# Antibody substitutions against 5-carboxymethyl-2-hydroxymuconate isomerase

The starting design is an antibody Fv set against a mostly helical face of 5-carboxymethyl-2-hydroxymuconate isomerase from Rhodobacterales. All structures and binding changes here come from computer prediction, with nothing measured experimentally.

Target: MPHIVIEHSKGLENSHDLQALCDRLWDVFAAHASIKGPETVRVRTIATTASRIGVEPQTFAHATLLLLPGRDEATRGDLAKITLAALEEALPDVGSLTVRLSDLNPPYLKRML

Starting design: VH: EVQLVESGGGLIQPGGSLRLSCAASGLEVSLWFMHWVRQAPGKGLEWVSVLLGEDNIYYADSVKGRFTISRNNSKNTLYLQMNSLRAEDTAIYYCARDFARTLPSWGQGTLVTVSS VL: DIQMTQSPSSVSASVGDRVTITCRASQGISNYLAWYQQKPGKAPQLLIYAASKLHSGVPPRFSGSGSGTDFTLTITSLQPEDFASYYCQQMYSYEDVTFGGGTKVEIK

The two are predicted to dock like this:
Amino acid sequence: MPHIVIEHSKGLENSHDLQALCDRLWDVFAAHASIKGPETVRVRTIATTASRIGVEPQTFAHATLLLLPGRDEATRGDLAKITLAALEEALPDVGSLTVRLSDLNPPYLKRML
Amino acid sequence: EVQLVESGGGLIQPGGSLRLSCAASGLEVSLWFMHWVRQAPGKGLEWVSVLLGEDNIYYADSVKGRFTISRNNSKNTLYLQMNSLRAEDTAIYYCARDFARTLPSWGQGTLVTVSS
Amino acid sequence: DIQMTQSPSSVSASVGDRVTITCRASQGISNYLAWYQQKPGKAPQLLIYAASKLHSGVPPRFSGSGSGTDFTLTITSLQPEDFASYYCQQMYSYEDVTFGGGTKVEIK
């Protein structure tokens, strides 16, 4: 039940194709062997209203990979690397790109149409 | 800077086998969906195969059962094993990197000629 | 397989002309349509993705439109470097990737 949430500095949505980034990440996660039920993959971006970071330029994107627990460290690392690579391709001029995983701890409920 | 360099093409008789290589630099092939696309002389582009992951591979119907896409991550190289070659397999073979269902990076191609 | 019908197969044009190339898919492909330019002896280069979005570095005289089944590539003022072959490509599914037959744009 992956959720990929990309928080980013204000303005990236005007200068970069964030929809292409979401489409790439959806395809990557949906095709990954560790993902059951590819129809459950969800990707989104969230523009922040204010930010400050420690590098120039003052732009960032931070992806949180919300996954059900149980994957080993090699698999988690692979998903993080793939995600960072997609961020680098879509956002080559952004000052800070970061990826982390976070577990979707039970209870996790869903309804699909 | 992304570079893809194909090699292994040449002249071969029908029924023969060749293995094409695509050496990558500026990207890790393990992190990207990778395609093979071919072009017969004077003709259009024809998709051949995509590697999405080790257990997630698709082939065009025209090559299914004869061609095998694979990679070696430690050598950063994509492969196309071509068996039971036919005259209609004569083409320039390109490797290409996928991004969001498009092919923004291509190699320069390697020529395969299948003829008696 | 989703068939891509591209027309015309060739067009003769002069510098400054407007050139229009069409592709029709045999079934709906949403906006999963790309356009490529290929010069003789060279690999294809991506021009347009998602039916209408310009790839980085592509001049604004190129534009794409359409969705579903009918798609168009337009060059609004043909330049000498634009004499090339053009291909559409659908990738609605990774199981079935197909290109149009190509359009050769030649100097008149």

H: and L: mark the antibody's heavy and light chains, each numbered sequentially; unprefixed residues are the target's. The heavy-chain loops cover two helical stretches, Ala20 to Ala31 and Lys81 to Glu89, while the light chain reaches Asp17 and Asp27. Each variant is built on and compared with the baseline, the best design so far.

## H:R97A

What happens when this CDR-H3 arginine becomes alanine?

Result: Predicted binding is greatly reduced. H:Arg97 forms a salt bridge with Glu89, and the variant cannot be placed reliably. Alanine lacks both the charge and the reach for that pairing.

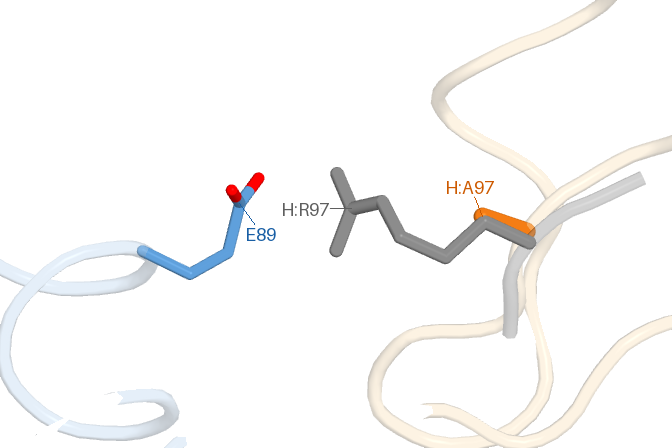
H:R97A beside Glu89, with the old side chain gray, the new one orange and target residues blue. Each close-up shows one of several predicted models, with close polar atoms joined by dashes; the text follows the consensus of the predictions, so the two can differ.

## H:L31M

Can methionine replace leucine in CDR-H1?

Result: The variant is predicted to bind far worse. H:Leu31 packs against Lys81, Ile82 and Ala85, and its backbone hydrogen-bonds to Arg24. Methionine yields no dependable pose despite being hydrophobic, suggesting that leucine's branched shape matters.

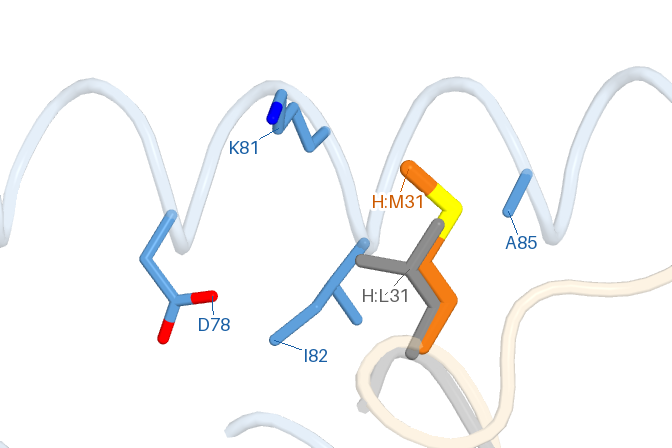
H:L31M overlaid on the baseline pose, near Lys81, Ile82 and Ala85.

## H:L31N + L:K53R

How does asparagine in CDR-H1 fare alongside arginine in CDR-L2?

Result: The pair is computed to be strongly unfavorable, and its placement is uncertain. Asparagine makes a greasy contact polar, while arginine reshapes the charge that L:Lys53 presents to Asp17. Either could be responsible.

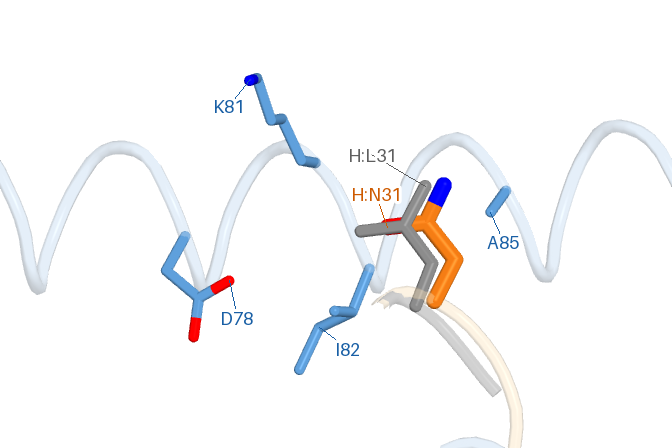
H:L31N near Lys81, Ile82 and Ala85.

## H:L31S

What does a small polar residue do here?

Result: Predicted binding is sharply reduced, with no trustworthy pose. Serine is probably too short and polar to cover Ile82 and Ala85 as leucine does.

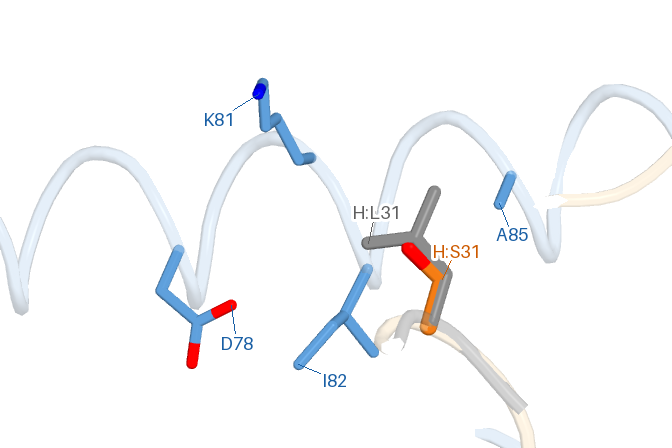
H:L31S superimposed on the baseline pose, near Lys81, Ile82 and Ala85.

## H:T102F

What follows from replacing this CDR-H3 threonine with an aromatic ring?

Result: Predicted binding is greatly improved, and this becomes the baseline. Neither residue touches the target consistently, but nearby H:Ala100 trades contact with Ala20 for Asp23. The ring may reposition the loop, though the contacts do not explain so large a gain.

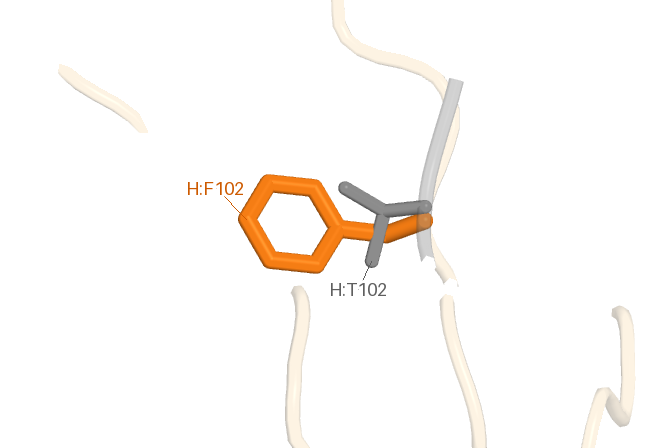
H:T102F, with no target residue close enough to draw.

## H:F99W

How does a larger ring fare at this CDR-H3 position?

Result: The variant is predicted to bind worse. H:Phe99 lies between the helices, against Ala20, Leu21, Arg24 and Glu89. Tryptophan gives up Ala20 and reaches Ala86 and Ala90, while H:Ala100 loses Asp23. The extra bulk may displace the loop.

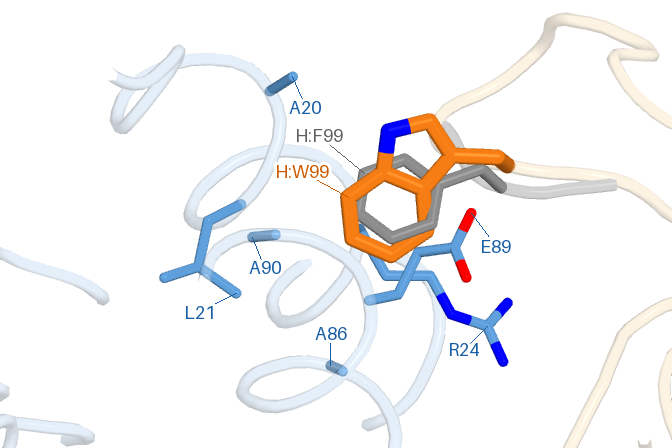
H:F99W among Ala20, Leu21, Arg24, Ala86, Glu89 and Ala90.

## L:K53H

Can histidine stand in for lysine in CDR-L2?

Result: The substitution is computed to be highly unfavorable. L:Lys53 rests against Asp17 and forms a salt bridge with it. Histidine, shorter and mostly neutral, only grazes that residue, so the lost charge pair is the likely cause.

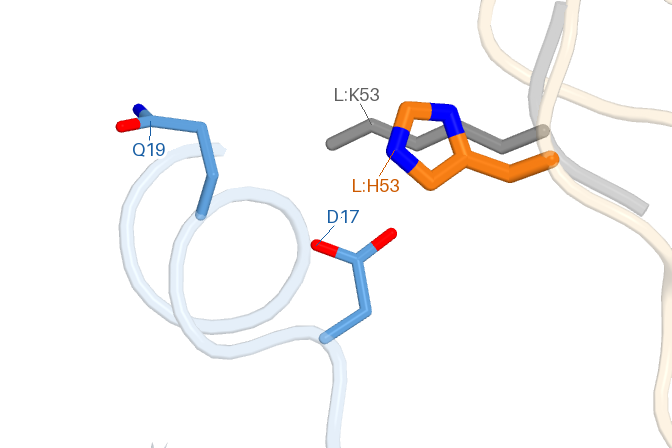
L:K53H near Asp17 and Gln19.

## H:L31Q

What about glutamine in CDR-H1?

Result: Predicted binding is greatly reduced, and no convincing pose emerges. Glutamine's amide presumably suits the surface around Ile82 poorly. As with methionine and serine, leucine's branched hydrocarbon is missing.

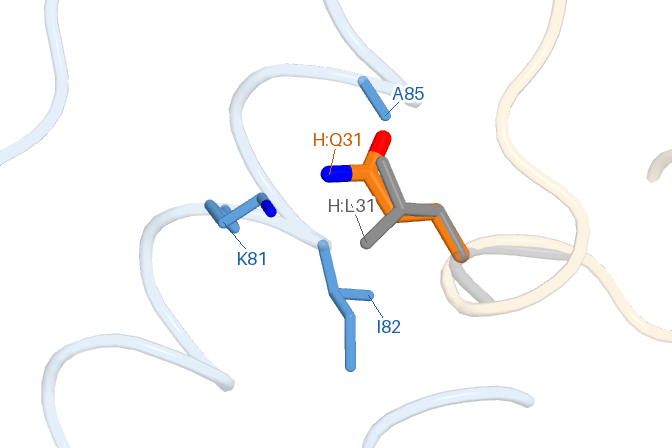
H:L31Q overlaid on the baseline pose, near Lys81, Ile82 and Ala85.

## H:F99Y + H:A100P

What do tyrosine and proline do together in CDR-H3?

Result: This variant is predicted to bind much worse and has no reliable placement. Tyrosine adds a hydroxyl to the ring between the helices; proline constrains the backbone where H:Ala100 meets Asp23 and Arg24. Their effects cannot be separated here.

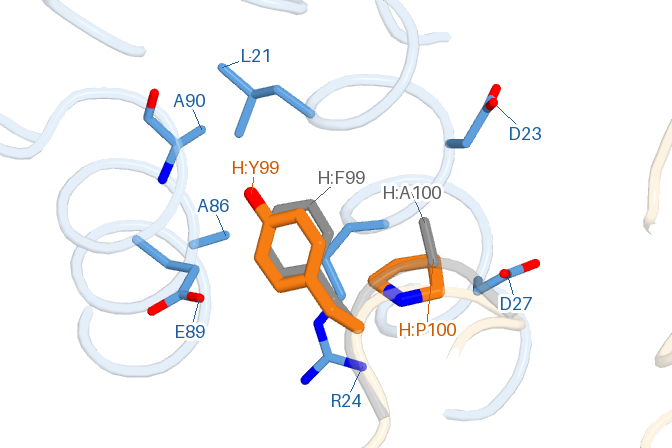
H:F99Y + H:A100P laid over the baseline pose, near Leu21, Asp23, Arg24 and Glu89.

## H:G53F

What happens when this CDR-H2 glycine gains a ring?

Result: Predicted binding is improved, and the substitution is carried forward. Glycine makes no lasting contact, whereas phenylalanine packs against Val28, Ala31, His32 and Ile82. It probably buries a largely nonpolar patch previously left open.

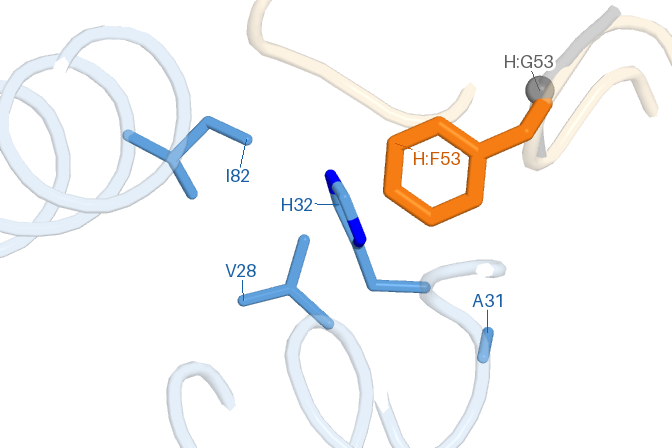
H:G53F among Val28, Ala31, His32 and Ile82.

## H:F99V + L:Y94D

Can valine in CDR-H3 and aspartate in CDR-L3 replace two aromatics?

Result: The combination is computed to be very unfavorable, with an unresolved pose. Valine may underfill the space between the helices. L:Tyr94 packs against and hydrogen-bonds to Asp27, which aspartate could repel. Neither explanation is tested alone.

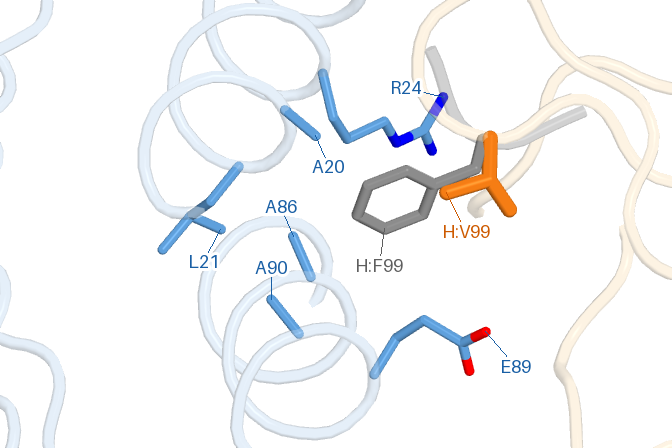
H:F99V overlaid on the baseline pose, near Ala20, Leu21, Arg24 and Glu89.

## H:L52M

How does methionine compare with leucine in CDR-H2?

Result: Predicted binding is reduced. Both side chains merely brush Ala31, so the contacts leave the difference unexplained.

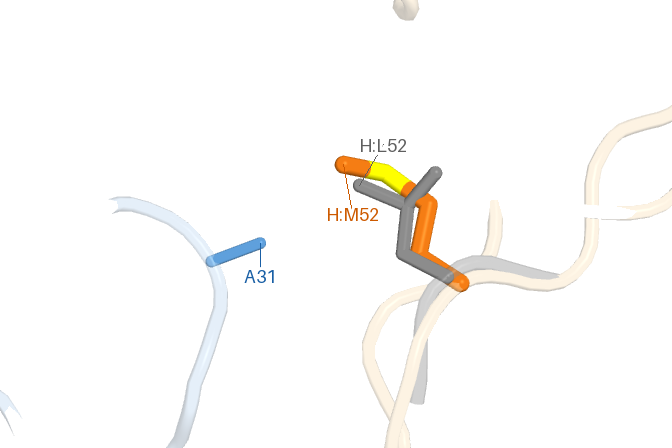
H:L52M beside Ala31.

## H:F99L + H:R101Q

What do leucine and glutamine bring to CDR-H3?

Result: The variant is predicted to bind far worse and cannot be positioned with confidence. Leucine removes the ring beside Arg24, and neutral glutamine cannot keep H:Arg101's salt bridge with Asp27. Either loss may contribute.

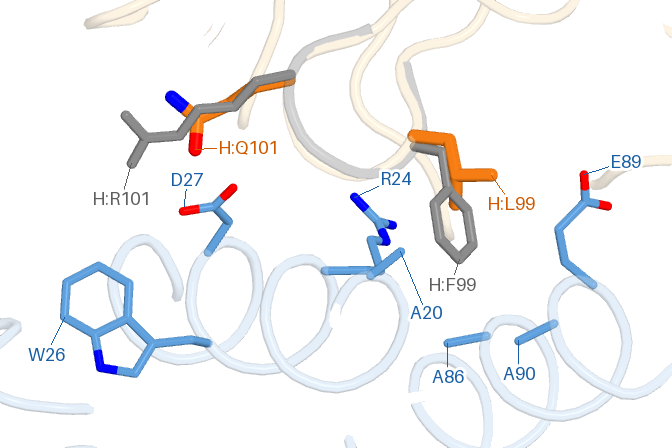
H:F99L + H:R101Q superimposed on the baseline pose, near Arg24, Asp27 and Glu89.

## L:H55Q + L:Y94F

How do glutamine in CDR-L2 and phenylalanine in CDR-L3 work together?

Result: The pair is computed to be favorable and joins the baseline. Neither residue at L:55 contacts the target steadily. L:Phe94 still packs against Asp27 but lacks tyrosine's hydrogen bond. H:Arg101 gains packing on Asp27, and H:Phe99 loses Leu21. That hydrogen bond appears dispensable, but neither substitution can claim the gain alone.

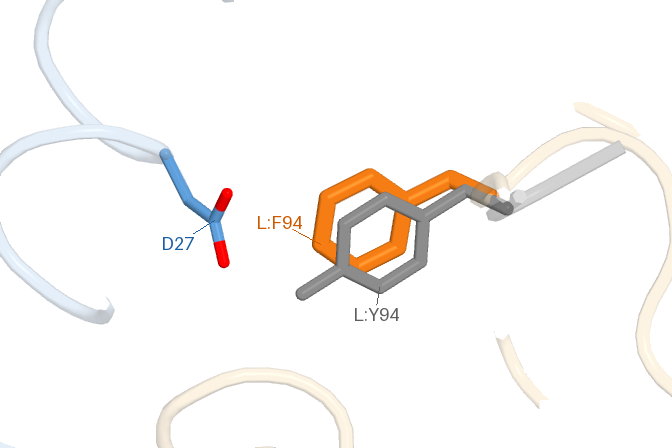
L:Y94F beside Asp27.

## H:F99Y

What does tyrosine do here by itself?

Result: Predicted binding is sharply reduced. Tyrosine touches Ala20, Arg24 and Glu89 just as phenylalanine does, and H:Ala100 adds Ala20. The contacts do not account for the loss; burying a hydroxyl without a good partner is one possibility.

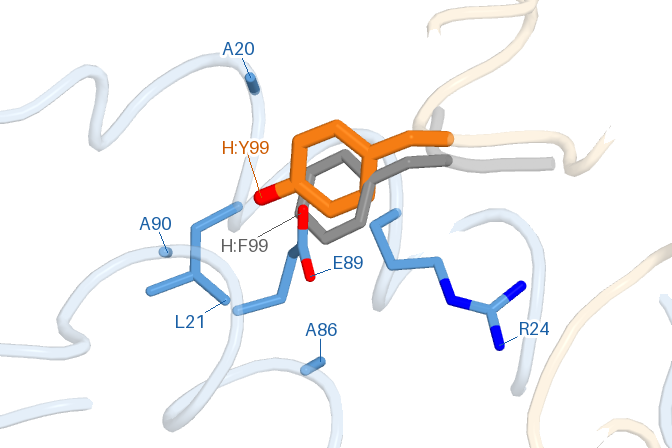
H:F99Y among Ala20, Leu21, Arg24, Ala86, Glu89 and Ala90.

## H:F53W + H:D55Y

What happens with two larger aromatic residues in CDR-H2?

Result: The variant is predicted to bind much worse. Tryptophan retains Ala31, His32 and Ile82, and adds packing and a backbone hydrogen bond at Val28. Tyrosine packs against Ala33, which aspartate only skims. However, H:Asn56 loses its hydrogen bond to Ala31's backbone, so the combined bulk may distort the loop.

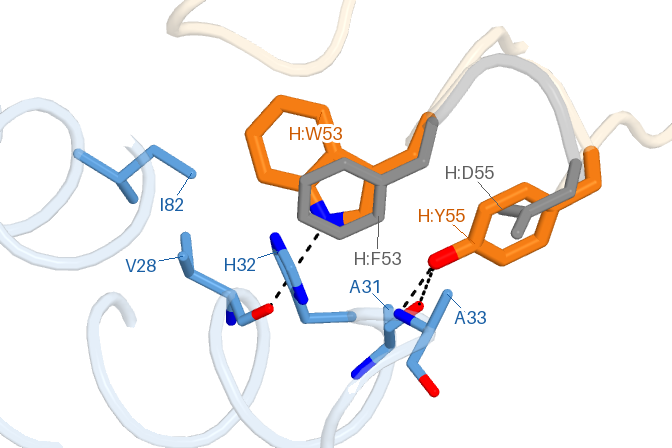
H:F53W + H:D55Y near Val28, Ala31, His32, Ala33 and Ile82.

## H:F53N

Can a small amide replace this CDR-H2 ring?

Result: The substitution is computed to be unfavorable. Asparagine hydrogen-bonds to Ala31's backbone but gives up packing against Ala31, His32 and Ile82. Together with the glycine comparison, this suggests that covering the patch matters more.

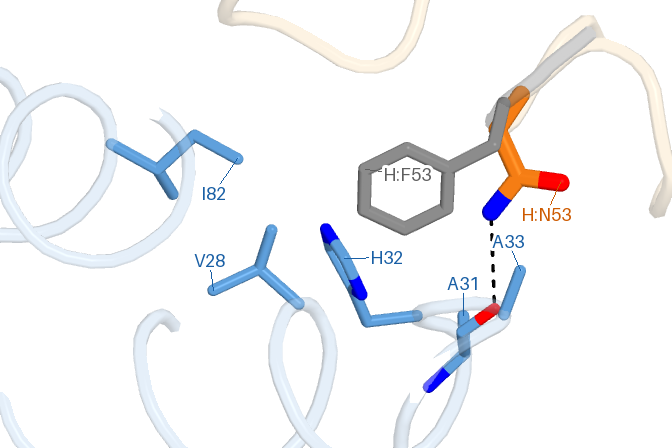
H:F53N near Val28, Ala31, His32 and Ile82.

## The resulting design

The best design carries H:G53F + H:T102F + L:H55Q + L:Y94F. It is predicted to bind far better than the start, with a confidently modelled interface.

Final design: VH: EVQLVESGGGLIQPGGSLRLSCAASGLEVSLWFMHWVRQAPGKGLEWVSVLLFEDNIYYADSVKGRFTISRNNSKNTLYLQMNSLRAEDTAIYYCARDFARFLPSWGQGTLVTVSS VL: DIQMTQSPSSVSASVGDRVTITCRASQGISNYLAWYQQKPGKAPQLLIYAASKLQSGVPPRFSGSGSGTDFTLTITSLQPEDFASYYCQQMYSFEDVTFGGGTKVEIK

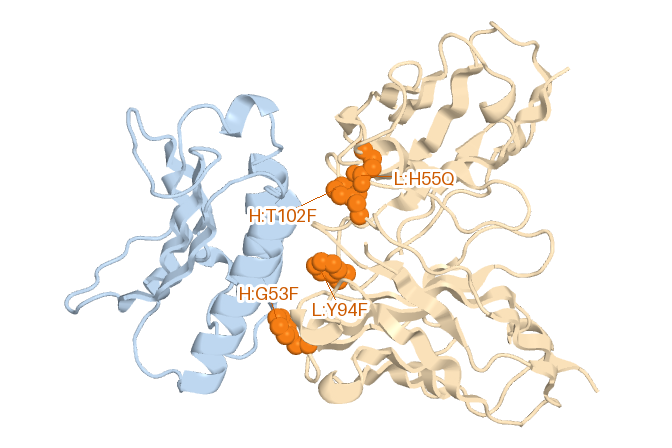
The final complex, with the target pale blue, the binder pale orange and side chains differing from the start as orange spheres.

## What this target wants

The predictions favor branched, nonpolar leucine at H:31 against Ile82 and Ala85, phenylalanine at H:99 between the helices, and phenylalanine at H:53 over Ala31, His32 and Ile82. They also favor phenylalanine at H:102 and leucine at H:52, for reasons direct contacts do not reveal.

Positive side chains meet the target's acids: H:Arg97 at Glu89, L:Lys53 at Asp17 and H:Arg101 at Asp27, the last tested only in combination. L:Phe94 beside Asp27 is favored together with L:Gln55. H:Trp32, H:Phe33, H:Asn56 and L:Tyr49 also support the modelled interface but are never varied.

The predictions argue against removing those positive charges, putting methionine or polar residues at H:31, enlarging or hydroxylating the H:99 ring, and crowding CDR-H2. Extra contacts or hydrogen bonds do not by themselves improve predicted binding.